Researcher: The target is a bacterial DUF4019 domain-containing protein: MKPVLLSLACFGLLNFLPAQAAAPDGVEKAKLAAQHWLALTDRQQYAQSWQQAAGFFKASIPQSTWVKALKTNRAPLGRLKSRQLKFSAFTKTLPKAPKGNYVLLHYRSVFERQANVTETVTTLLDKGGVWRVAGYSIQR

The starting nanobody, numbered sequentially, is: QVQLVESGGGLVQAGGSLRLSCAASGSTGTPLIMGWYRQAPGKQRELVAAISINGITDYADSVKGRFTLSRDNAKNTVYLQMNSLKPEDTAVYYCNVYIFGPYWGQGTQVTVSS

Predicted structure:
Amino acid sequence: MKPVLLSLACFGLLNFLPAQAAAPDGVEKAKLAAQHWLALTDRQQYAQSWQQAAGFFKASIPQSTWVKALKTNRAPLGRLKSRQLKFSAFTKTLPKAPKGNYVLLHYRSVFERQANVTETVTTLLDKGGVWRVAGYSIQR
Amino acid sequence: QVQLVESGGGLVQAGGSLRLSCAASGSTGTPLIMGWYRQAPGKQRELVAAISINGITDYADSVKGRFTLSRDNAKNTVYLQMNSLKPEDTAVYYCNVYIFGPYWGQGTQVTVSS
């Protein structure tokens, strides 16, 4: 007996709507990947944030360089107080990057020592069909 | 190589209007985010407004209802229409464009006299 469970099976009737056919599934997975990845930076697990990033990202910057960058740019902000996703955007192309499937996420964030921070996470559908972070920028 | 050309700043009386524009050129593609930040003397820089490639906007609470951000993707240009200007809007306004990372304009001064 599963009439109610059909709506819960991660394949709910809302995903059936024509206006949401292809893009919504990838965008929602990208949001979850970004959320999990940002939690690593919030816990100061900078080496793990590199290890779980997309292959393109890891080929572009050594782990030690990345860890130093986050110690310099993220750590001084202190503890996260709030993070609000304001919008996301899907694209298949980025300048100076391979063609692929990318979701950019724009957050407004408040940290212990800095209000009004913009965080931009770029995610990429990586090998194996897994969404992973391919870029991160802090703007204030 | 990305170049940002800002225009439209200046001096205006309180209650007046200004329109800022910023054209992005070079190896840009269609930028994923375009927008404006501002910095008043003695204050930290703050987001004013950002707009996605699909036209979805994010406004600072202090400018909602008064400022309108729009973009022309064919021209890679972002526009900030600033209405009902107040003296506290006085700042240097910086164009910001996000491609695979952020690019910044040199800034344009907006001064609102009482």

Modeller: All structures and binding effects here come from computation, not measurement.

Researcher: How does L32Y+D58N compare with the starting design, our first baseline?

Modeller: It is predicted to underperform badly, with no reliable bound structure. In the baseline, binder Leu32 in CDR1 rests against target Thr91, Leu94 and Leu104, while Asp58 in CDR2 forms a salt bridge with target Arg108 and a hydrogen bond with His106. Either crowding by tyrosine or losing the charge could be responsible.

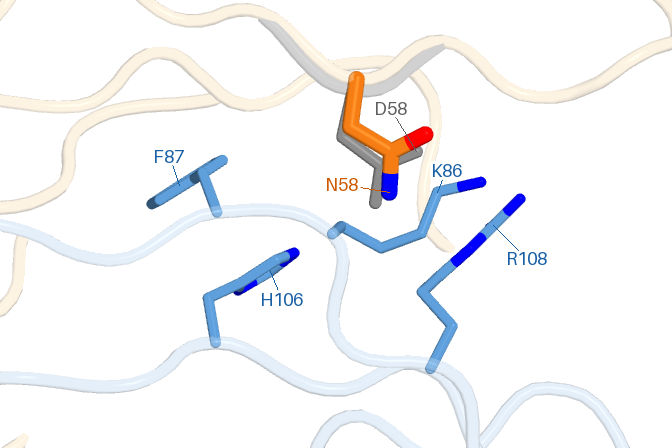
D58N is overlaid on the baseline pose near target Lys86, Phe87, His106 and Arg108, with the old side chain gray, the new orange and target residues blue. In every panel, a dashed line is a polar contact in that particular model; the text goes by what most predictions agree on, which may be fewer bonds.

Researcher: Does binding drop with P102L?

Modeller: Yes, predicted binding drops sharply, and no convincing complex emerges. Binder Pro102 in CDR3 lies against target Gln139. Leucine may be too bulky and greasy for this polar spot.

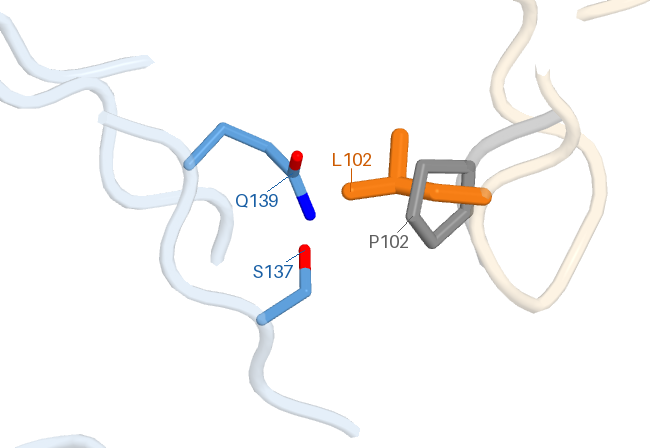
P102L is shown beside target Ser137 and Gln139.

Researcher: Tighter or looser after I56E+F100Y?

Modeller: Tighter, by prediction, so this becomes the baseline. In CDR2, Glu56 touches target Phe87 as isoleucine did. In CDR3, Phe100 lay against target Phe56, Leu94 and Thr122, whereas Tyr100 meets the loop residues Pro95 and Lys96, hydrogen-bonding to the latter. That bond may help, but the replacements' effects cannot be separated.

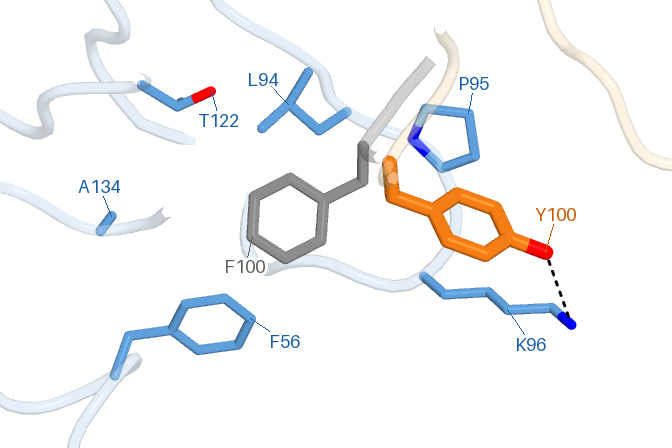
F100Y is shown among target Phe56, Leu94, Pro95, Lys96 and Thr122.

Researcher: How does D58R+N96D+Y100I fare?

Modeller: It probably falls far below the baseline, and its placement is unresolved. Binder Arg58 would bring positive charge toward target Lys86 and Arg108, suggesting repulsion. However, the mutant also alters Asn96, which hydrogen-bonds to target Gln139, and removes the Tyr100 ring.

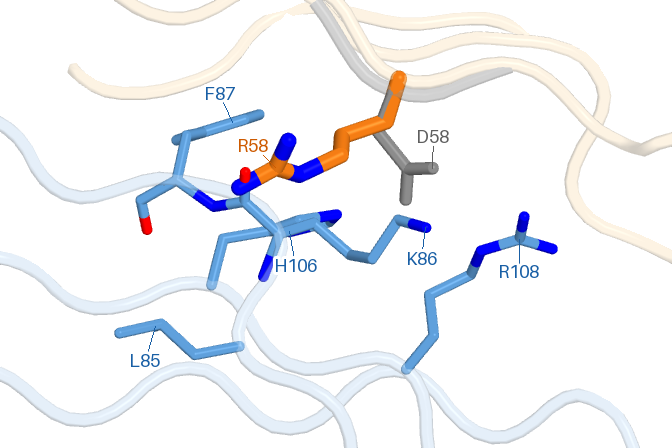
D58R is overlaid on the baseline pose near target Lys86, Phe87, His106 and Arg108.

Researcher: Does Y98N reduce binding?

Modeller: Yes, the computed binding falls. Binder Tyr98 in CDR3 covers target Leu104, Thr120 and Ser137; asparagine offers only a hydrogen bond to Ser137. Nearby Tyr100 also trades target Lys96 for Phe56 and Leu94. A small polar group apparently cannot replace the ring's broad coverage.

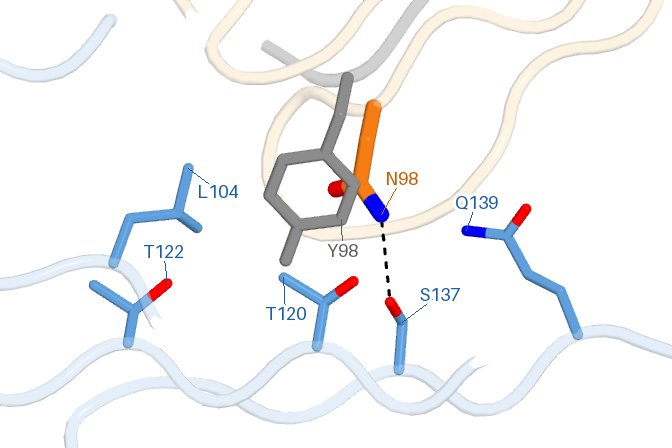
Y98N is shown with target Leu104, Thr120 and Ser137.

Researcher: Tighter or looser with A50Y+D58V+Y100E?

Modeller: Much looser in the prediction, with no dependable pose. Binder Ala50 in CDR2 only grazes target Phe87 and His106, and tyrosine might not fit there. Valine cannot keep Asp58's salt bridge, and glutamate removes the ring beside target Pro95. Any of these could matter.

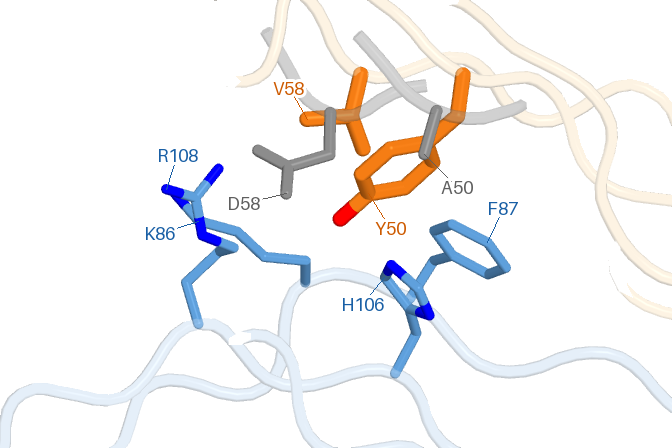
D58V and A50Y are shown near target Lys86, Phe87, His106 and Arg108.

Researcher: How does G29W+N96T affect the binder?

Modeller: It is expected to underperform the baseline. Trp29 in CDR1 settles against target Pro95, which glycine hardly reached, but Thr96 in CDR3 loses asparagine's hydrogen bond to target Gln139. Losing that bond, or glycine's flexibility, may outweigh the added contact.

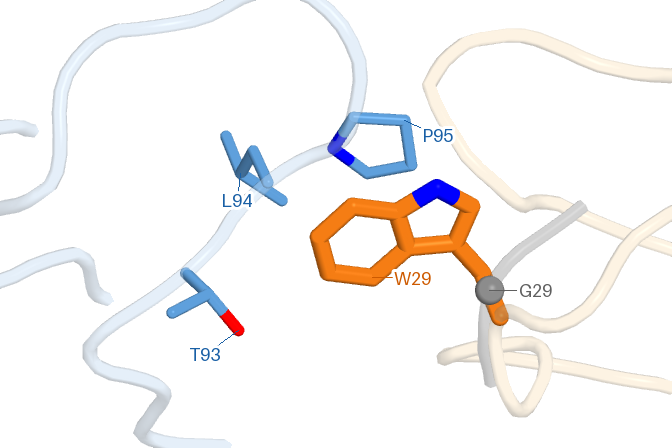
G29W is shown beside target Thr93, Leu94 and Pro95.

Researcher: Does binding fall with I51L+S52V+Y59E?

Modeller: Yes, steeply in the model, which finds no trustworthy arrangement. All three lie in the binder's CDR2. Ile51 brushes target Phe87, Ser52 sits against it, and Tyr59 makes a backbone hydrogen bond to target Arg108. Branched valine might crowd Phe87, though the contacts don't identify a cause.

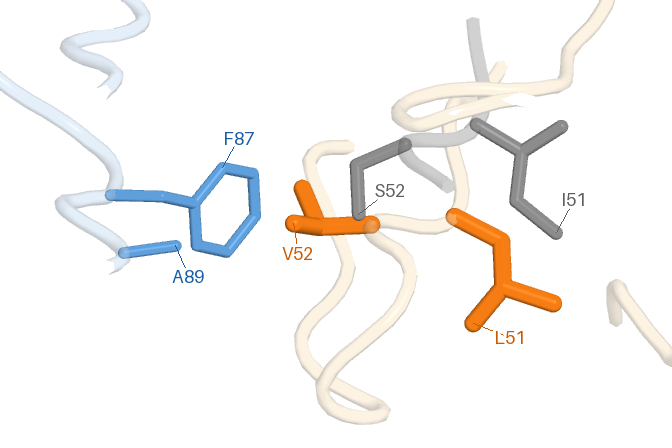
S52V and I51L are shown near target Phe87 and Ala89.

Researcher: Tighter or looser after S52F+I53M+I99N?

Modeller: Far looser, as predicted, without a settled pose. The mutant puts a large ring where binder Ser52 meets target Phe87, changes Ile53 at the fringe of target Ala89, and swaps Ile99, which leans on target Pro95, for a polar residue. Crowding is plausible but not isolated here.

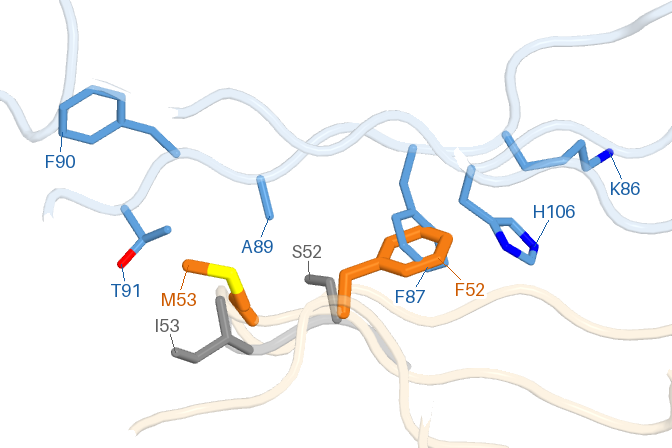
S52F and I53M are overlaid on the baseline pose near target Phe87, Ala89 and His106.

Researcher: What does P102D do?

Modeller: It probably matches the baseline, which stays. Binder Asp102 keeps proline's contact with target Gln139 and hydrogen-bonds to both it and Ser137. Binder Tyr98 gains a bond to target Thr122, but binder Gln44 and Asn96 lose theirs to Gln114 and Gln139, so the changes may cancel. Given leucine's result, this site seems to prefer compact or polar residues.

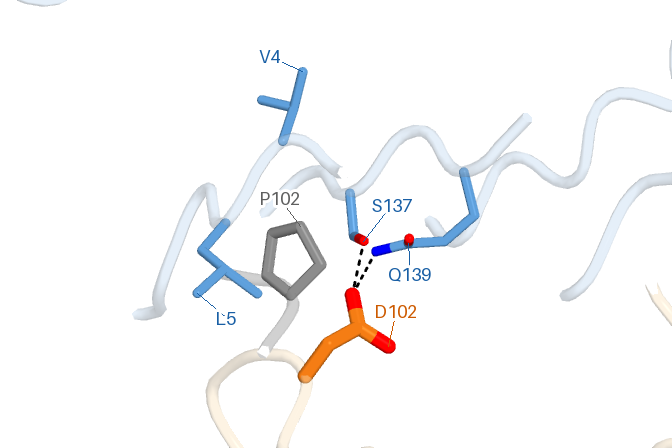
P102D is shown with target Ser137 and Gln139.

Researcher: Does S52F alone lower binding?

Modeller: Yes, predicted binding plunges, and no credible complex forms. This replacement is therefore damaging by itself. Binder Ser52 already touches target Phe87, probably leaving no room for another ring.

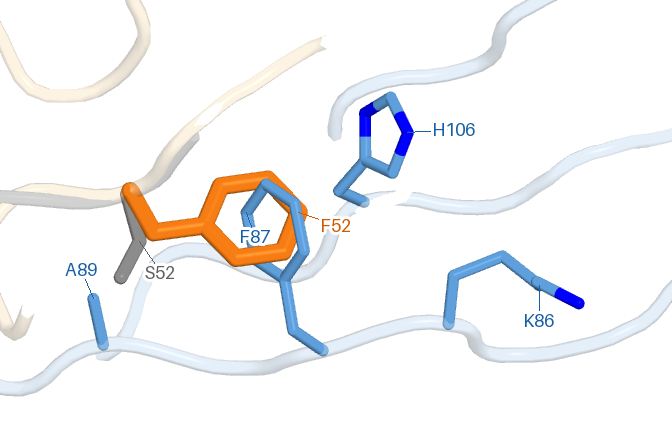
S52F is overlaid on the baseline pose near target Lys86, Phe87, Ala89 and His106.

Researcher: Tighter or looser with T28S+Y98F+Y100F?

Modeller: Much looser, the model predicts. Binder Ser28 in CDR1 skims target Pro95 as threonine did, and Phe98 keeps tyrosine's packing partners. Phe100, however, leaves target Pro95 and Lys96 for Phe56, giving up a hydrogen bond. The tyrosine hydroxyls may matter, though the contacts don't fully explain so large a drop.

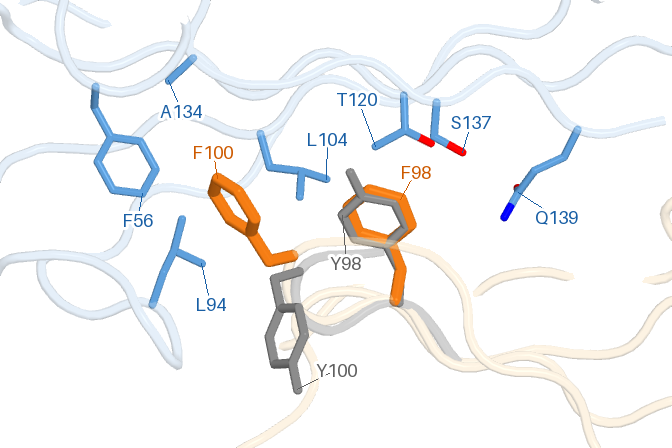
Y98F and Y100F are shown with target Phe56, Leu94, Leu104, Thr120 and Ser137.

Researcher: How does I33F compare?

Modeller: It probably outperforms the baseline and takes its place. Binder Ile33 in CDR1 touches target Phe87 and Leu104. Phenylalanine keeps both and reaches Ser88, Leu105, His106 and Thr120. The longer side chain seems to fill spare room over the target's strands, despite a few contacts lost elsewhere.

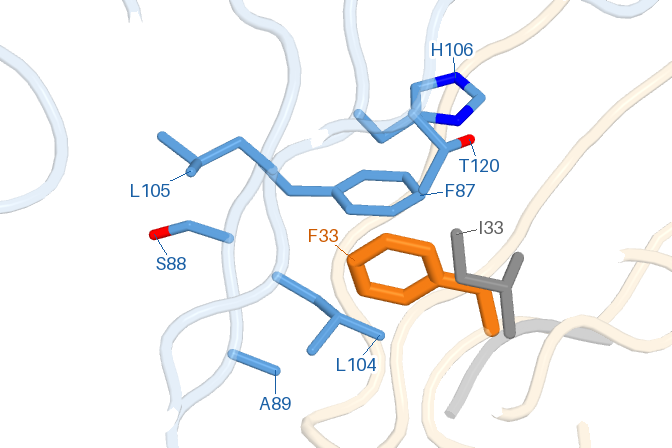
I33F is shown against target Phe87, Ser88, Leu104, Leu105, His106 and Thr120.

Researcher: Does binding drop with A50M+D58Y+Y98L?

Modeller: Yes, heavily by prediction, leaving the pose uncertain. In this baseline, binder Ala50 already contacts target Phe87, Asp58 forms salt bridges with both Lys86 and Arg108, and Tyr98 spans Leu104, Thr120, Ser137 and Gln139. Added bulk, lost charge and lost ring surface could each contribute.

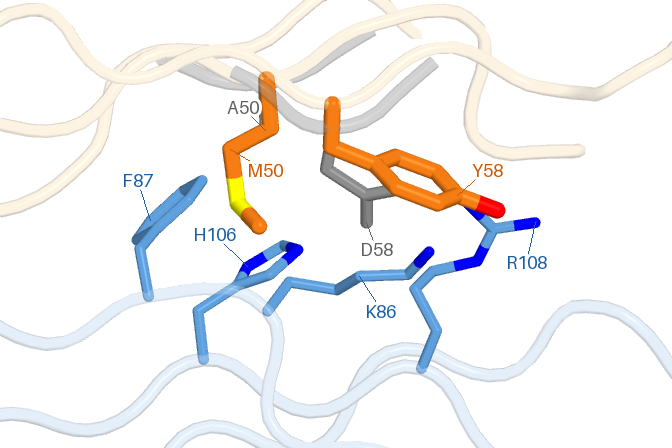
D58Y and A50M are overlaid on the baseline pose near target Lys86, Phe87, His106 and Arg108.

Researcher: Tighter or looser after F33K+I99T+P102D?

Modeller: Tighter, according to the model, and all three carry forward. Binder Lys33 still lies along target Phe87, Leu104 and His106 and adds hydrogen bonds to His106 and Thr120, as suits a long hydrocarbon stem with a polar tip. Thr99 retains contact with target Pro95, and Asp102 bonds to Ser137 and Gln139. P102D alone made little difference earlier, but no single replacement can be credited.

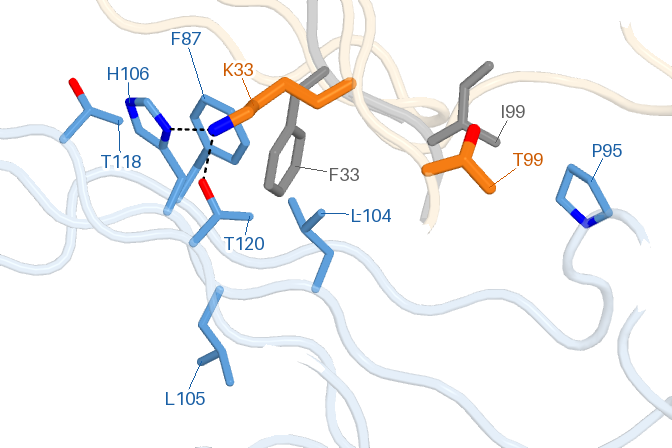
F33K and I99T are shown with target Phe87, Pro95, Leu104, His106 and Thr120.

Researcher: Which design is best overall?

Modeller: That last mutant, I33K+I56E+I99T+F100Y+P102D relative to the start. It has a confidently modelled interface and is predicted to bind far better than the original.

Its sequence is: QVQLVESGGGLVQAGGSLRLSCAASGSTGTPLKMGWYRQAPGKQRELVAAISINGETDYADSVKGRFTLSRDNAKNTVYLQMNSLKPEDTAVYYCNVYTYGDYWGQGTQVTVSS

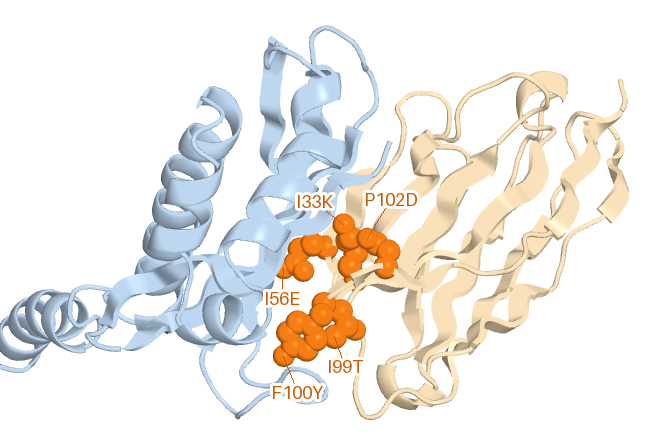
The final complex shows the target in pale blue, the binder in pale orange and side chains differing from the start as orange spheres.

Researcher: What does this target want from a binder?

Modeller: The predictions favor covering its strands with a mixture of packing and polar contacts. Binder position 33 suits a long side chain reaching target Phe87, Leu104 and His106, either phenylalanine or, in the final combination, lysine. They favor Tyr98 over target Leu104, Thr120 and Ser137, and Tyr100 beside the Leu94 to Lys96 loop. Asp58 complements the basic patch around target Arg108; every mutant replacing it fares much worse, though each carries other changes. Position 102 accepts proline or aspartate beside target Gln139.

The clearest things to avoid are a bulky ring at binder position 52, leucine at 102 and shrinking Tyr98 to asparagine. More tentatively, the predictions favor keeping position 50 small beside target Phe87.